Engineer: The target is a WYL domain-containing protein from Sphingomonadaceae: MLFPMSEPRKILSLQPSTKTPEEREAEALALLTLAIGRKQCVRWTYNEVDMEAAPQAVYLKKESLYCDAVVTHRNGVKSKELKLGSFRLSGLKGIKLSENGSELWPDIQLSDGRYGVIIAAWGQT

The starting antibody Fv, with heavy (HC) and light (LC) chains each numbered sequentially, is: VH: QVQLQQSGAEVMKPGASVKISCKGTGYNFNFHLVEWVKQRPGHGLERIGEILPLAGVTNYNEKFRGKATFTADKSSKTAYMQLSSLTSEDSAVYYCARAPLLTLTLEYWGQGTSVTVSS VL: DVLMTQTPLSLPVSLGDQASISCRSSQSLVDSVGNNDLEWYLQKPGQSPKLLIYKASNRASGVPDRFSGSGSGTDFTLKISRVEAEDLGVYYCFQIYTRPPTFGGGTKLEIK

In silico complex, binder last:
């Protein structure tokens, strides 16, 4: 059913600017790749937790994109113990670069077969 | 095919501001970095910083923070650098260049924009 | 900041000579996976710079094989086996190991 023609239409000029899931994922991939290449941390929300993290690698596994990263802060609180975590890109919300520098996680094994197809990783260009 | 076309030469007075443009064609403008480089006569090349048009994200060499401001217009595929509070030390040729996301490699360069600051 | 020192500042040559340009960094440019984050650029008279070499030794697309890069850590060399007229200009090394990325001061390759 078409709605009646009404006076335009600032609402219509605002045609939904919501990005598709693919567009959001492409943006996250671009920002994470940039962060890895510039040795910067990122901030995002994951499972309703605001995180700051040092990304280490972005890779394709079983048709899904993942980022391995070390979370340094959760909800503004510094992590007591640093661990390498795996995060599906589709689950990351509000990703942005941090001004804080990142460091290489010394225990990461980039040759491990679990990484599937690496798209971006620390030191690989 | 990839082209970076910069705006023309500028002659400016001390204390003024100037805005230099860089239009990128022949590639997906939003997904590639625009890097800015300064070349003063006799001083070689100096990297200023970068902008990713897709997200408006900027990174500056700290030396230029407050001097240079980057913006980008995705619809016109044009990046801008504004230089504020001009002095004679800002007299230079300014280049834009395209870099990939993962590295700082300067793959493609604009033709340069000369800025002359004189009384 | 990482200081990049190029020598010589000016290198007069005859066409057909071998040329050698040195770049030295104030700290190692070897990244965590063993790559040297060092590049070489050529700026011909009246032109924009052009990438020649990346990762210290890899030629960029379209760069003739008479150009070769070598070195590791803090000491890098660009060699031209037989200088041609189109090779004249200013050569810059550029480190992308750490922020801010920095250029060397340049080496002018000129006739005689």
């Amino acid at each position: 059913m078409l709605f009646p023609m009404s006076e335009p239409r600032k609402i219509l000029s605002l045609q939904p600017s919501t990005k598709t899931p693919e567009e959001r994922e492409a943006e996250a991939l671009a920002l994470l790749t940039l962060a890895i290449g510039r040795k910067q941390c990122v901030r995002w929300t994951y499972n309703e937790v605001d995180m700051e993290a040092a990304p280490q690698a972005v890779y394709l596994k079983k048709e899904s994109l993942y980022c391995d990263a070390v979370v340094t802060h959760r909800n503004g609180v510094k992590s007591k113990e640093l661990k390498l975590g795996s995060f599906r890109l589709s689950g990351l919300k509000g990703i942005k670069l941090s001004e804080n520098g990142s460091e290489l996680w010394p225990d990461i094994q980039l040759s491990d077969g679990r990484y599937g197809v690496i798209i971006a990783a620390w030191g690989q260009t | 095919q990839v082209q970076l076309q910069q705006s023309g030469a500028e002659v400016m007075k001390p204390g003024a501001s100037v805005k230099i443009s860089c239009k990128g064609t022949g590639y997906n403008f939003n997904f590639h970095l625009v890097e800015w480089v300064k070349q003063r006569p006799g001083h070689g090349l100096e990297r200023i910083g970068e902008i990713l048009p897709l997200a408006g994200v900027t990174n500056y060499n700290e030396k230029f923070r407050g001097k240079a401001t980057f913006t980008a217009d995705k619809s016109s595929k044009t990046a801008y650098m504004q230089l504020s509070s001009l002095t004679s030390e800002d007299s230079a040729v300014y280049y834009c260049a395209r870099a990939p996301l993962l590295t700082l490699t300067l793959e493609y360069w604009g033709q340069g924009t000369s800025v002359t600051v004189s009384s | 900041d990482v200081l990049m020192t190029q020598t010589p500042l000016s290198l007069p040559v005859s066409l057909g000579d071998q040329a050698s340009i040195s770049c030295r960094s104030s700290q190692s440019l070897v990244d965590s996976v063993g790559n040297n984050d060092l590049e070489w650029y050529l700026q011909k008279p009246g032109q924009s710079p052009k990438l020649l070499i990346y990762k210290a030794s890899n030629r960029a697309s379209g760069v003739p094989d008479r150009f070769s890069g070598s070195g590791s850590g803090t000491d890098f060399t660009l060699k031209i086996s037989r200088v041609e007229a189109e090779d004249l200009g200013v050569y810059y090394c550029f480190q992308i190991y750490t922020r801010p990325p920095t250029f060397g001061g340049g080496t002018k390759l000129e006739i005689k």

Analyst: All structures here are computed, and every effect on binding comes from a calculated interface score rather than an experiment.

Engineer: What happens with HC Leu101 to Val and HC Leu104 to Arg, both in CDR-H3? Leu101 rests on the target's helical Ala30, Thr33 and Leu34, with a backbone hydrogen bond to Arg38, and Leu104 lies against Arg38.

Analyst: Predicted affinity decreases sharply, and no reliable pose emerges. Valine may be too short to cover the helix, and arginine may repel target Arg38, but the effects cannot be separated.

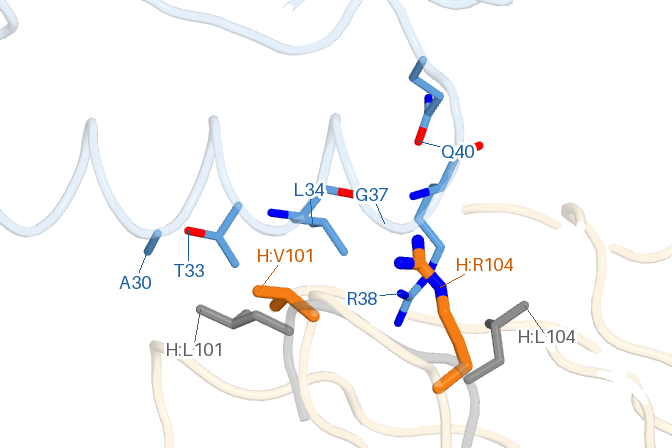
HC Leu101 to Val and Leu104 to Arg, overlaid on the earlier pose near target Ala30, Thr33, Leu34 and Arg38, with old side chains gray, new ones orange and target residues blue. The close-ups each come from a single predicted structure, whose polar contacts are dashed; the description keeps to bonds found in a majority of the models.

Engineer: Next come LC Ser32 to Met, Val33 to Phe and Tyr97 to Asn. Ser32 touches target Leu104, Val33 meets Gly123, and Tyr97 makes a backbone hydrogen bond to Lys39.

Analyst: Predicted affinity is essentially unchanged, so the starting design remains the reference. Met32 reaches target Leu104 and Gly123, Phe33 meets Gln124, and Asn97 only grazes Lys39 and Thr125. These loop contacts may be forgiving, or gains and losses may cancel.

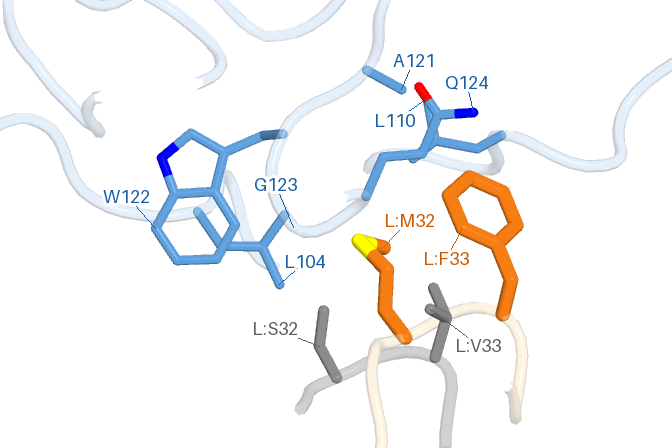
LC Ser32 to Met and Val33 to Phe near target Leu104, Gly123 and Gln124.

Engineer: What about HC Asn59 to Asp with HC Leu104 to Ile? Asn59, in CDR-H2, just brushes target Arg38, while Leu104 presses against it.

Analyst: This variant is predicted to bind more tightly and becomes the reference. Asp59 still only brushes Arg38, and Ile104 has no lasting contact, so the contacts don't explain the gain. A negative charge near the arginine could help, though neither mutation is isolated.

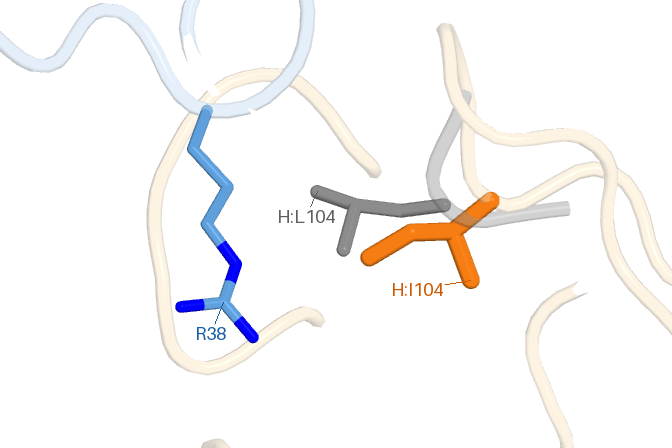
HC Leu104 to Ile beside target Arg38.

Engineer: And HC Val57 to Ile with HC Asp59 to Thr? Val57 contacts target Leu34, and Asp59 sits at the edge of Arg38.

Analyst: The pair is inferior by the score and is dropped. Ile57 contacts target Leu31 and Leu97 instead, Thr59 skims Leu97, and LC Lys55 no longer rests on Thr125. Losing the charge near Arg38 or the contact with Leu34 could be responsible.

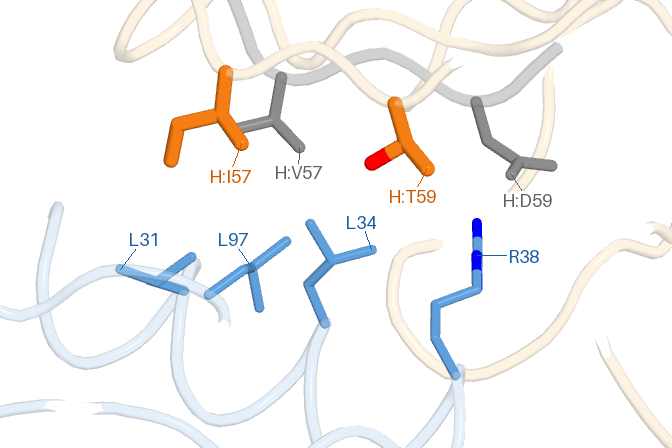
HC Val57 to Ile and Asp59 to Thr among target Leu31, Leu34, Arg38 and Leu97.

Engineer: Take HC Leu101 to Tyr alone. In the reference, this leucine covers target Ala30 and Thr33.

Analyst: It is predicted to bind far more weakly, with no dependable placement on the target. The helix face probably accommodates a leucine but not a large, rigid ring with a polar tip.

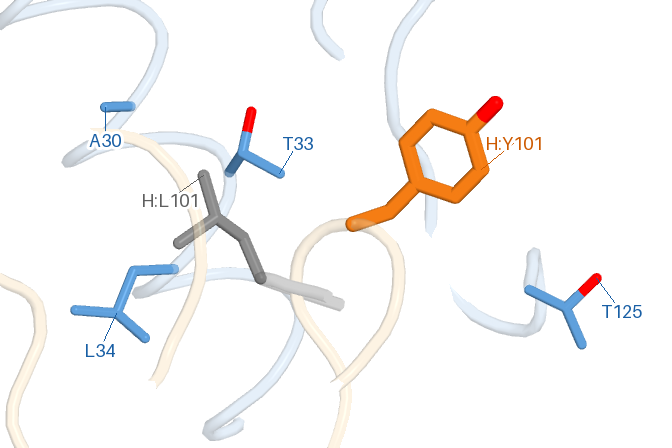
HC Leu101 to Tyr, overlaid on the earlier pose near target Ala30, Thr33 and Leu34.

Engineer: HC Leu54, in CDR-H2, lies against target Glu27. What does Leu54 to Arg do?

Analyst: Predicted affinity decreases greatly, and the antibody adopts a different pose. There Arg54 forms a salt bridge with target Glu25, hydrogen-bonds to the Glu63 backbone and touches Leu65. The original fit apparently depends on nonpolar contact here, despite the neighboring acid.

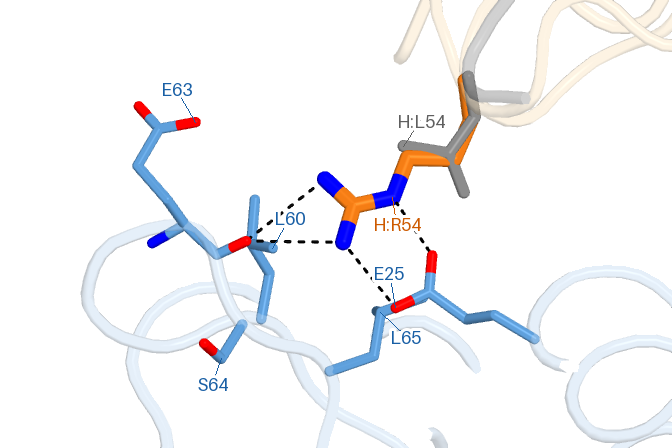
HC Leu54 to Arg near target Glu25, Glu63 and Leu65, with the old binder overlaid on the new pose.

Engineer: Now combine HC Leu101 to Glu, LC Val33 to Pro and LC Arg99 to Val. Leu101 covers target Ala30 and Thr33, Val33 touches Gly123, and Arg99 lies against the like-charged Arg38.

Analyst: By the score this is far inferior, and its pose is unresolved. Burying a charge against the helix is a plausible cause, consistent with the other replacements of Leu101, although either LC mutation could contribute.

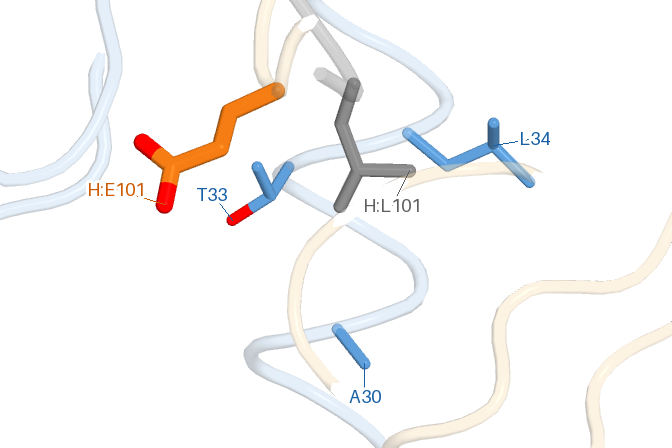
HC Leu101 to Glu beside target Ala30, Thr33 and Leu34.

Engineer: How about HC Phe31 to Met, HC Leu33 to Phe and LC Ser32 to Leu? They currently touch target Ala26 and Ala30, Leu34, and Leu104, respectively.

Analyst: Much weaker binding is predicted, again without a trustworthy pose. LC position 32 accepted methionine in an earlier combination, which casts some suspicion on the two CDR-H1 mutations. Keeping them hydrophobic may not suffice if their shapes no longer match the helix.

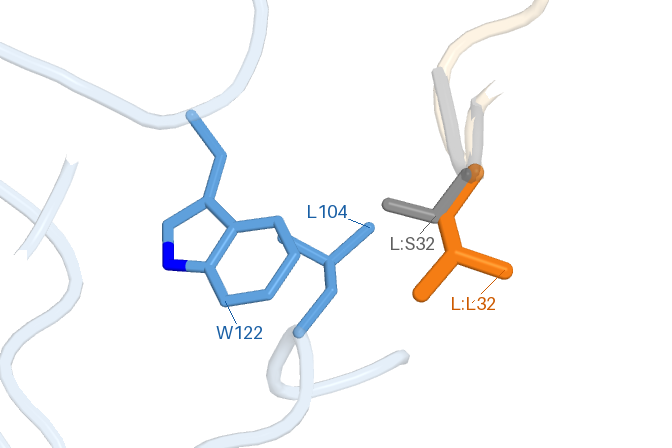
LC Ser32 to Leu, overlaid on the earlier pose near target Leu104 and Trp122.

Engineer: What of LC Arg99 to Met by itself? This CDR-L3 arginine puts its positive charge right against target Arg38.

Analyst: Predicted affinity increases, making this the reference. Met99 keeps the contact with Arg38, and HC Leu101 regains its backbone hydrogen bond to that residue. Methionine likely removes the repulsion while still offering a long side chain to lie along the arginine.

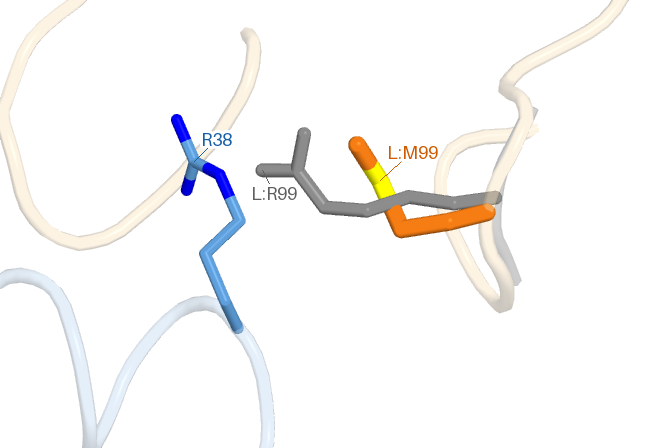
LC Arg99 to Met beside target Arg38.

Engineer: Next are HC Ala55 to Val, HC Leu102 to Gln and LC Val33 to Leu. Ala55 grazes target Glu27 and Leu31. Leu102 sits among Thr33, Ile36, Ala120 and Gln124, and Val33 touches Trp122 and Gly123.

Analyst: This variant is predicted to bind much more weakly. Val55 makes fuller contact with Glu27 and Leu31, but Gln102 retains only Thr33 and Leu33 only Gly123. LC Asn35 also loses its hydrogen bond to the Gly123 backbone. A polar amide in Leu102's largely hydrophobic niche is a likely cost, though it is not isolated.

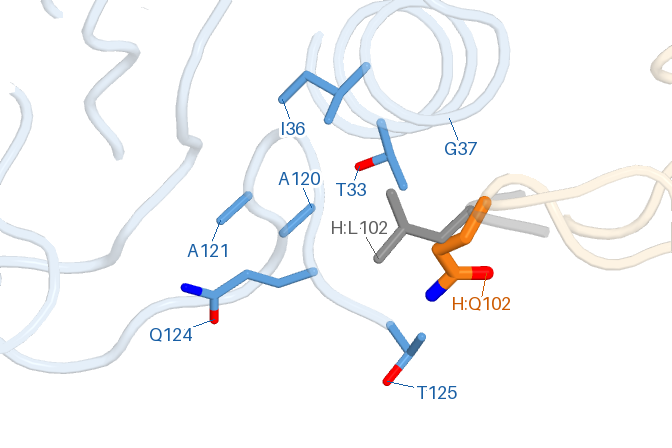
HC Leu102 to Gln near target Thr33, Ile36, Ala120 and Gln124.

Engineer: And HC Ile104 back to Leu, with HC Glu107 to Asp and LC Met99 to Leu? Ile104 and Met99 now both touch target Arg38, while Glu107 has no persistent contact.

Analyst: The combination is superior by the score and takes over as the reference. HC Leu104 reaches Gly37 as well as Arg38, LC Leu99 stays on Arg38, and Asp107 still makes no regular contact. HC Phe31, Leu54 and Ala55 gain contacts with target Leu29, Ala26 and Leu31, respectively, while hydrogen bonds to Arg38, Lys39 and Gly123 disappear. A snugger fit along the helix may outweigh those losses, but no single mutation can be credited.

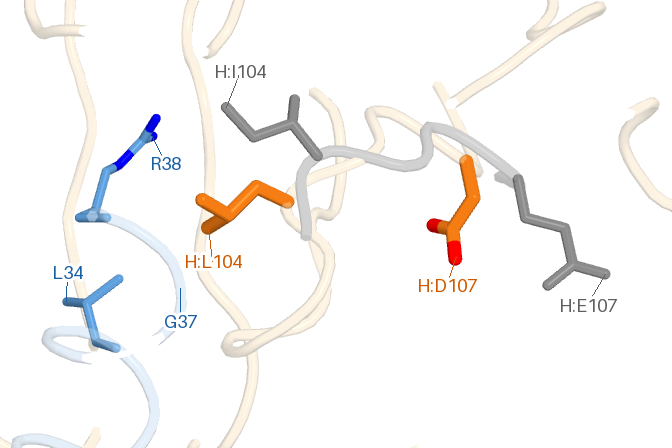
HC Ile104 to Leu and Glu107 to Asp, shown with target Leu34, Gly37 and Arg38.

Engineer: Consider HC Ala55 to Ile, Leu102 to His and Thr103 to Tyr. Ala55 contacts target Leu31, Leu102 meets Ile36, Ala120 and Gln124, and Thr103 touches Thr125.

Analyst: There is a large decrease in predicted affinity. Ile55 adds Glu27 and Tyr103 keeps Thr125, but His102 leaves the niche for Thr125. HC Leu104 loses Gly37 and Arg38, and HC Leu54 loses Ala26, although LC Asn35 and Lys55 gain hydrogen bonds. Both variants that make position 102 polar also enlarge position 55, so either change could be the problem.

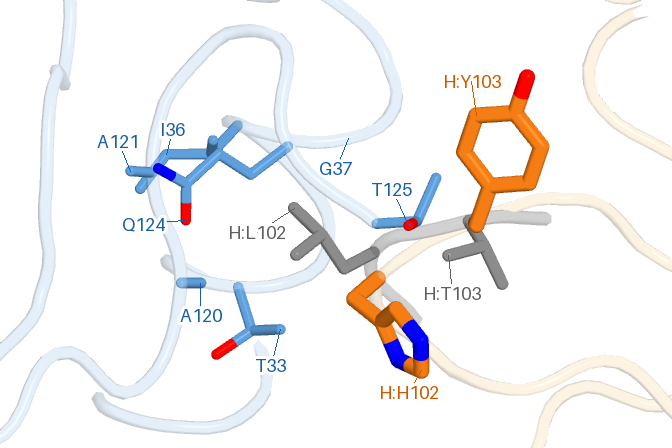
HC Leu102 to His and Thr103 to Tyr near target Ile36, Ala120, Gln124 and Thr125.

Engineer: LC Ser32 now touches target Glu103, Leu104 and Trp122, and hydrogen-bonds to the Leu104 backbone. What does Ser32 to Gly do?

Analyst: The score is about level, so the reference keeps serine. Gly32 only skims target Leu104 and Trp122. LC Asp31 loses its salt bridge with Lys39, while LC Tyr97 gains contact and a backbone hydrogen bond there. The light chain seems able to trade one contact for another.

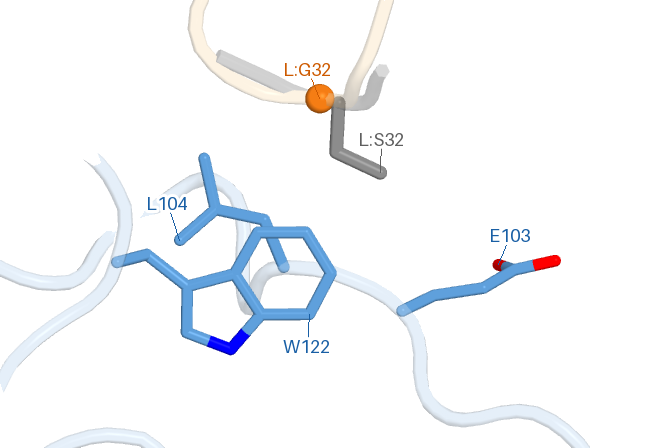
LC Ser32 to Gly near target Glu103, Leu104 and Trp122.

Engineer: And LC Asp37 to Asn? The aspartate forms a salt bridge with target Lys39.

Analyst: Predicted affinity holds roughly steady, and the mutation is not kept. Asn37 makes only slight contact with Lys39, and the HC Leu102 contact with Gln124 and LC Ser32 contact with target Leu104 are lost. Meanwhile LC Tyr97 meets Lys39, and LC Asn35 and Lys55 hydrogen-bond to Gly123 and Thr125. These may compensate, or the salt bridge may contribute little.

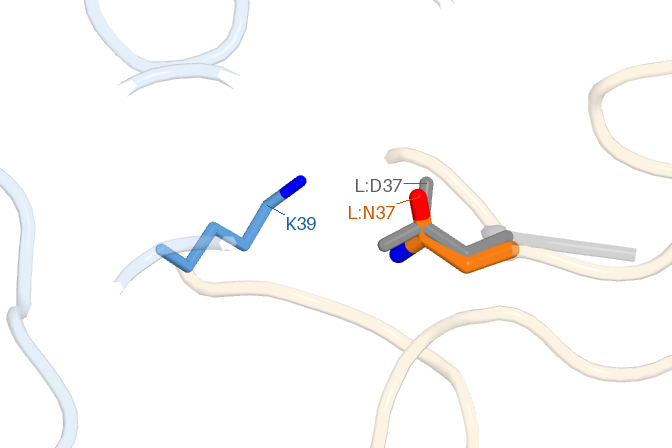
LC Asp37 to Asn beside target Lys39.

Engineer: Which design is best overall?

Analyst: The one carrying HC Asn59 to Asp, HC Glu107 to Asp and LC Arg99 to Leu, with HC Leu104 restored. It has a confidently modelled interface and is predicted to bind far more tightly than the start: VH: QVQLQQSGAEVMKPGASVKISCKGTGYNFNFHLVEWVKQRPGHGLERIGEILPLAGVTDYNEKFRGKATFTADKSSKTAYMQLSSLTSEDSAVYYCARAPLLTLTLDYWGQGTSVTVSS VL: DVLMTQTPLSLPVSLGDQASISCRSSQSLVDSVGNNDLEWYLQKPGQSPKLLIYKASNRASGVPDRFSGSGSGTDFTLKISRVEAEDLGVYYCFQIYTLPPTFGGGTKLEIK

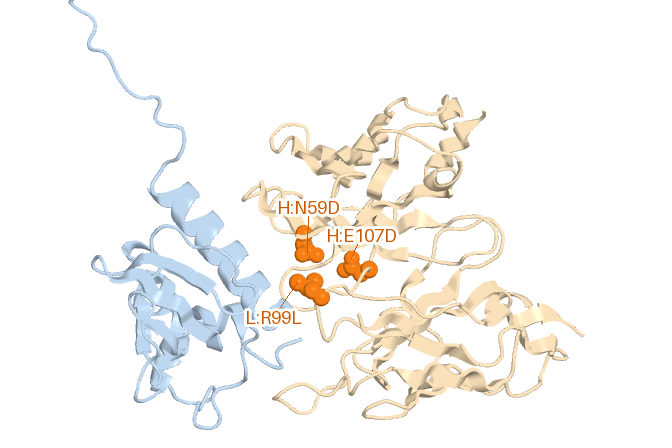
The final complex, with the target pale blue, the binder pale orange and side chains that differ from the start as orange spheres.

Engineer: So what does this target want from a binder?

Analyst: The predictions favor well-fitted nonpolar side chains along the target helix from Ala26 to Arg38. HC Leu101 and Leu54 have the clearest support. HC Phe31, Leu33 and Leu102 and a small residue at HC 55 also look worth keeping, though that evidence comes from combined mutations.

Around target Arg38, they favor salt bridges from HC Glu35 and Glu50, possibly helped by Asp59, and uncharged aliphatic neighbors at HC 104 and LC 99. LC Ser32 and Asp37 appear more negotiable. The changes to avoid are positive charge at LC 99 or HC 54, a ring at HC 101 and, less certainly, charged or polar side chains at HC 101 and 102.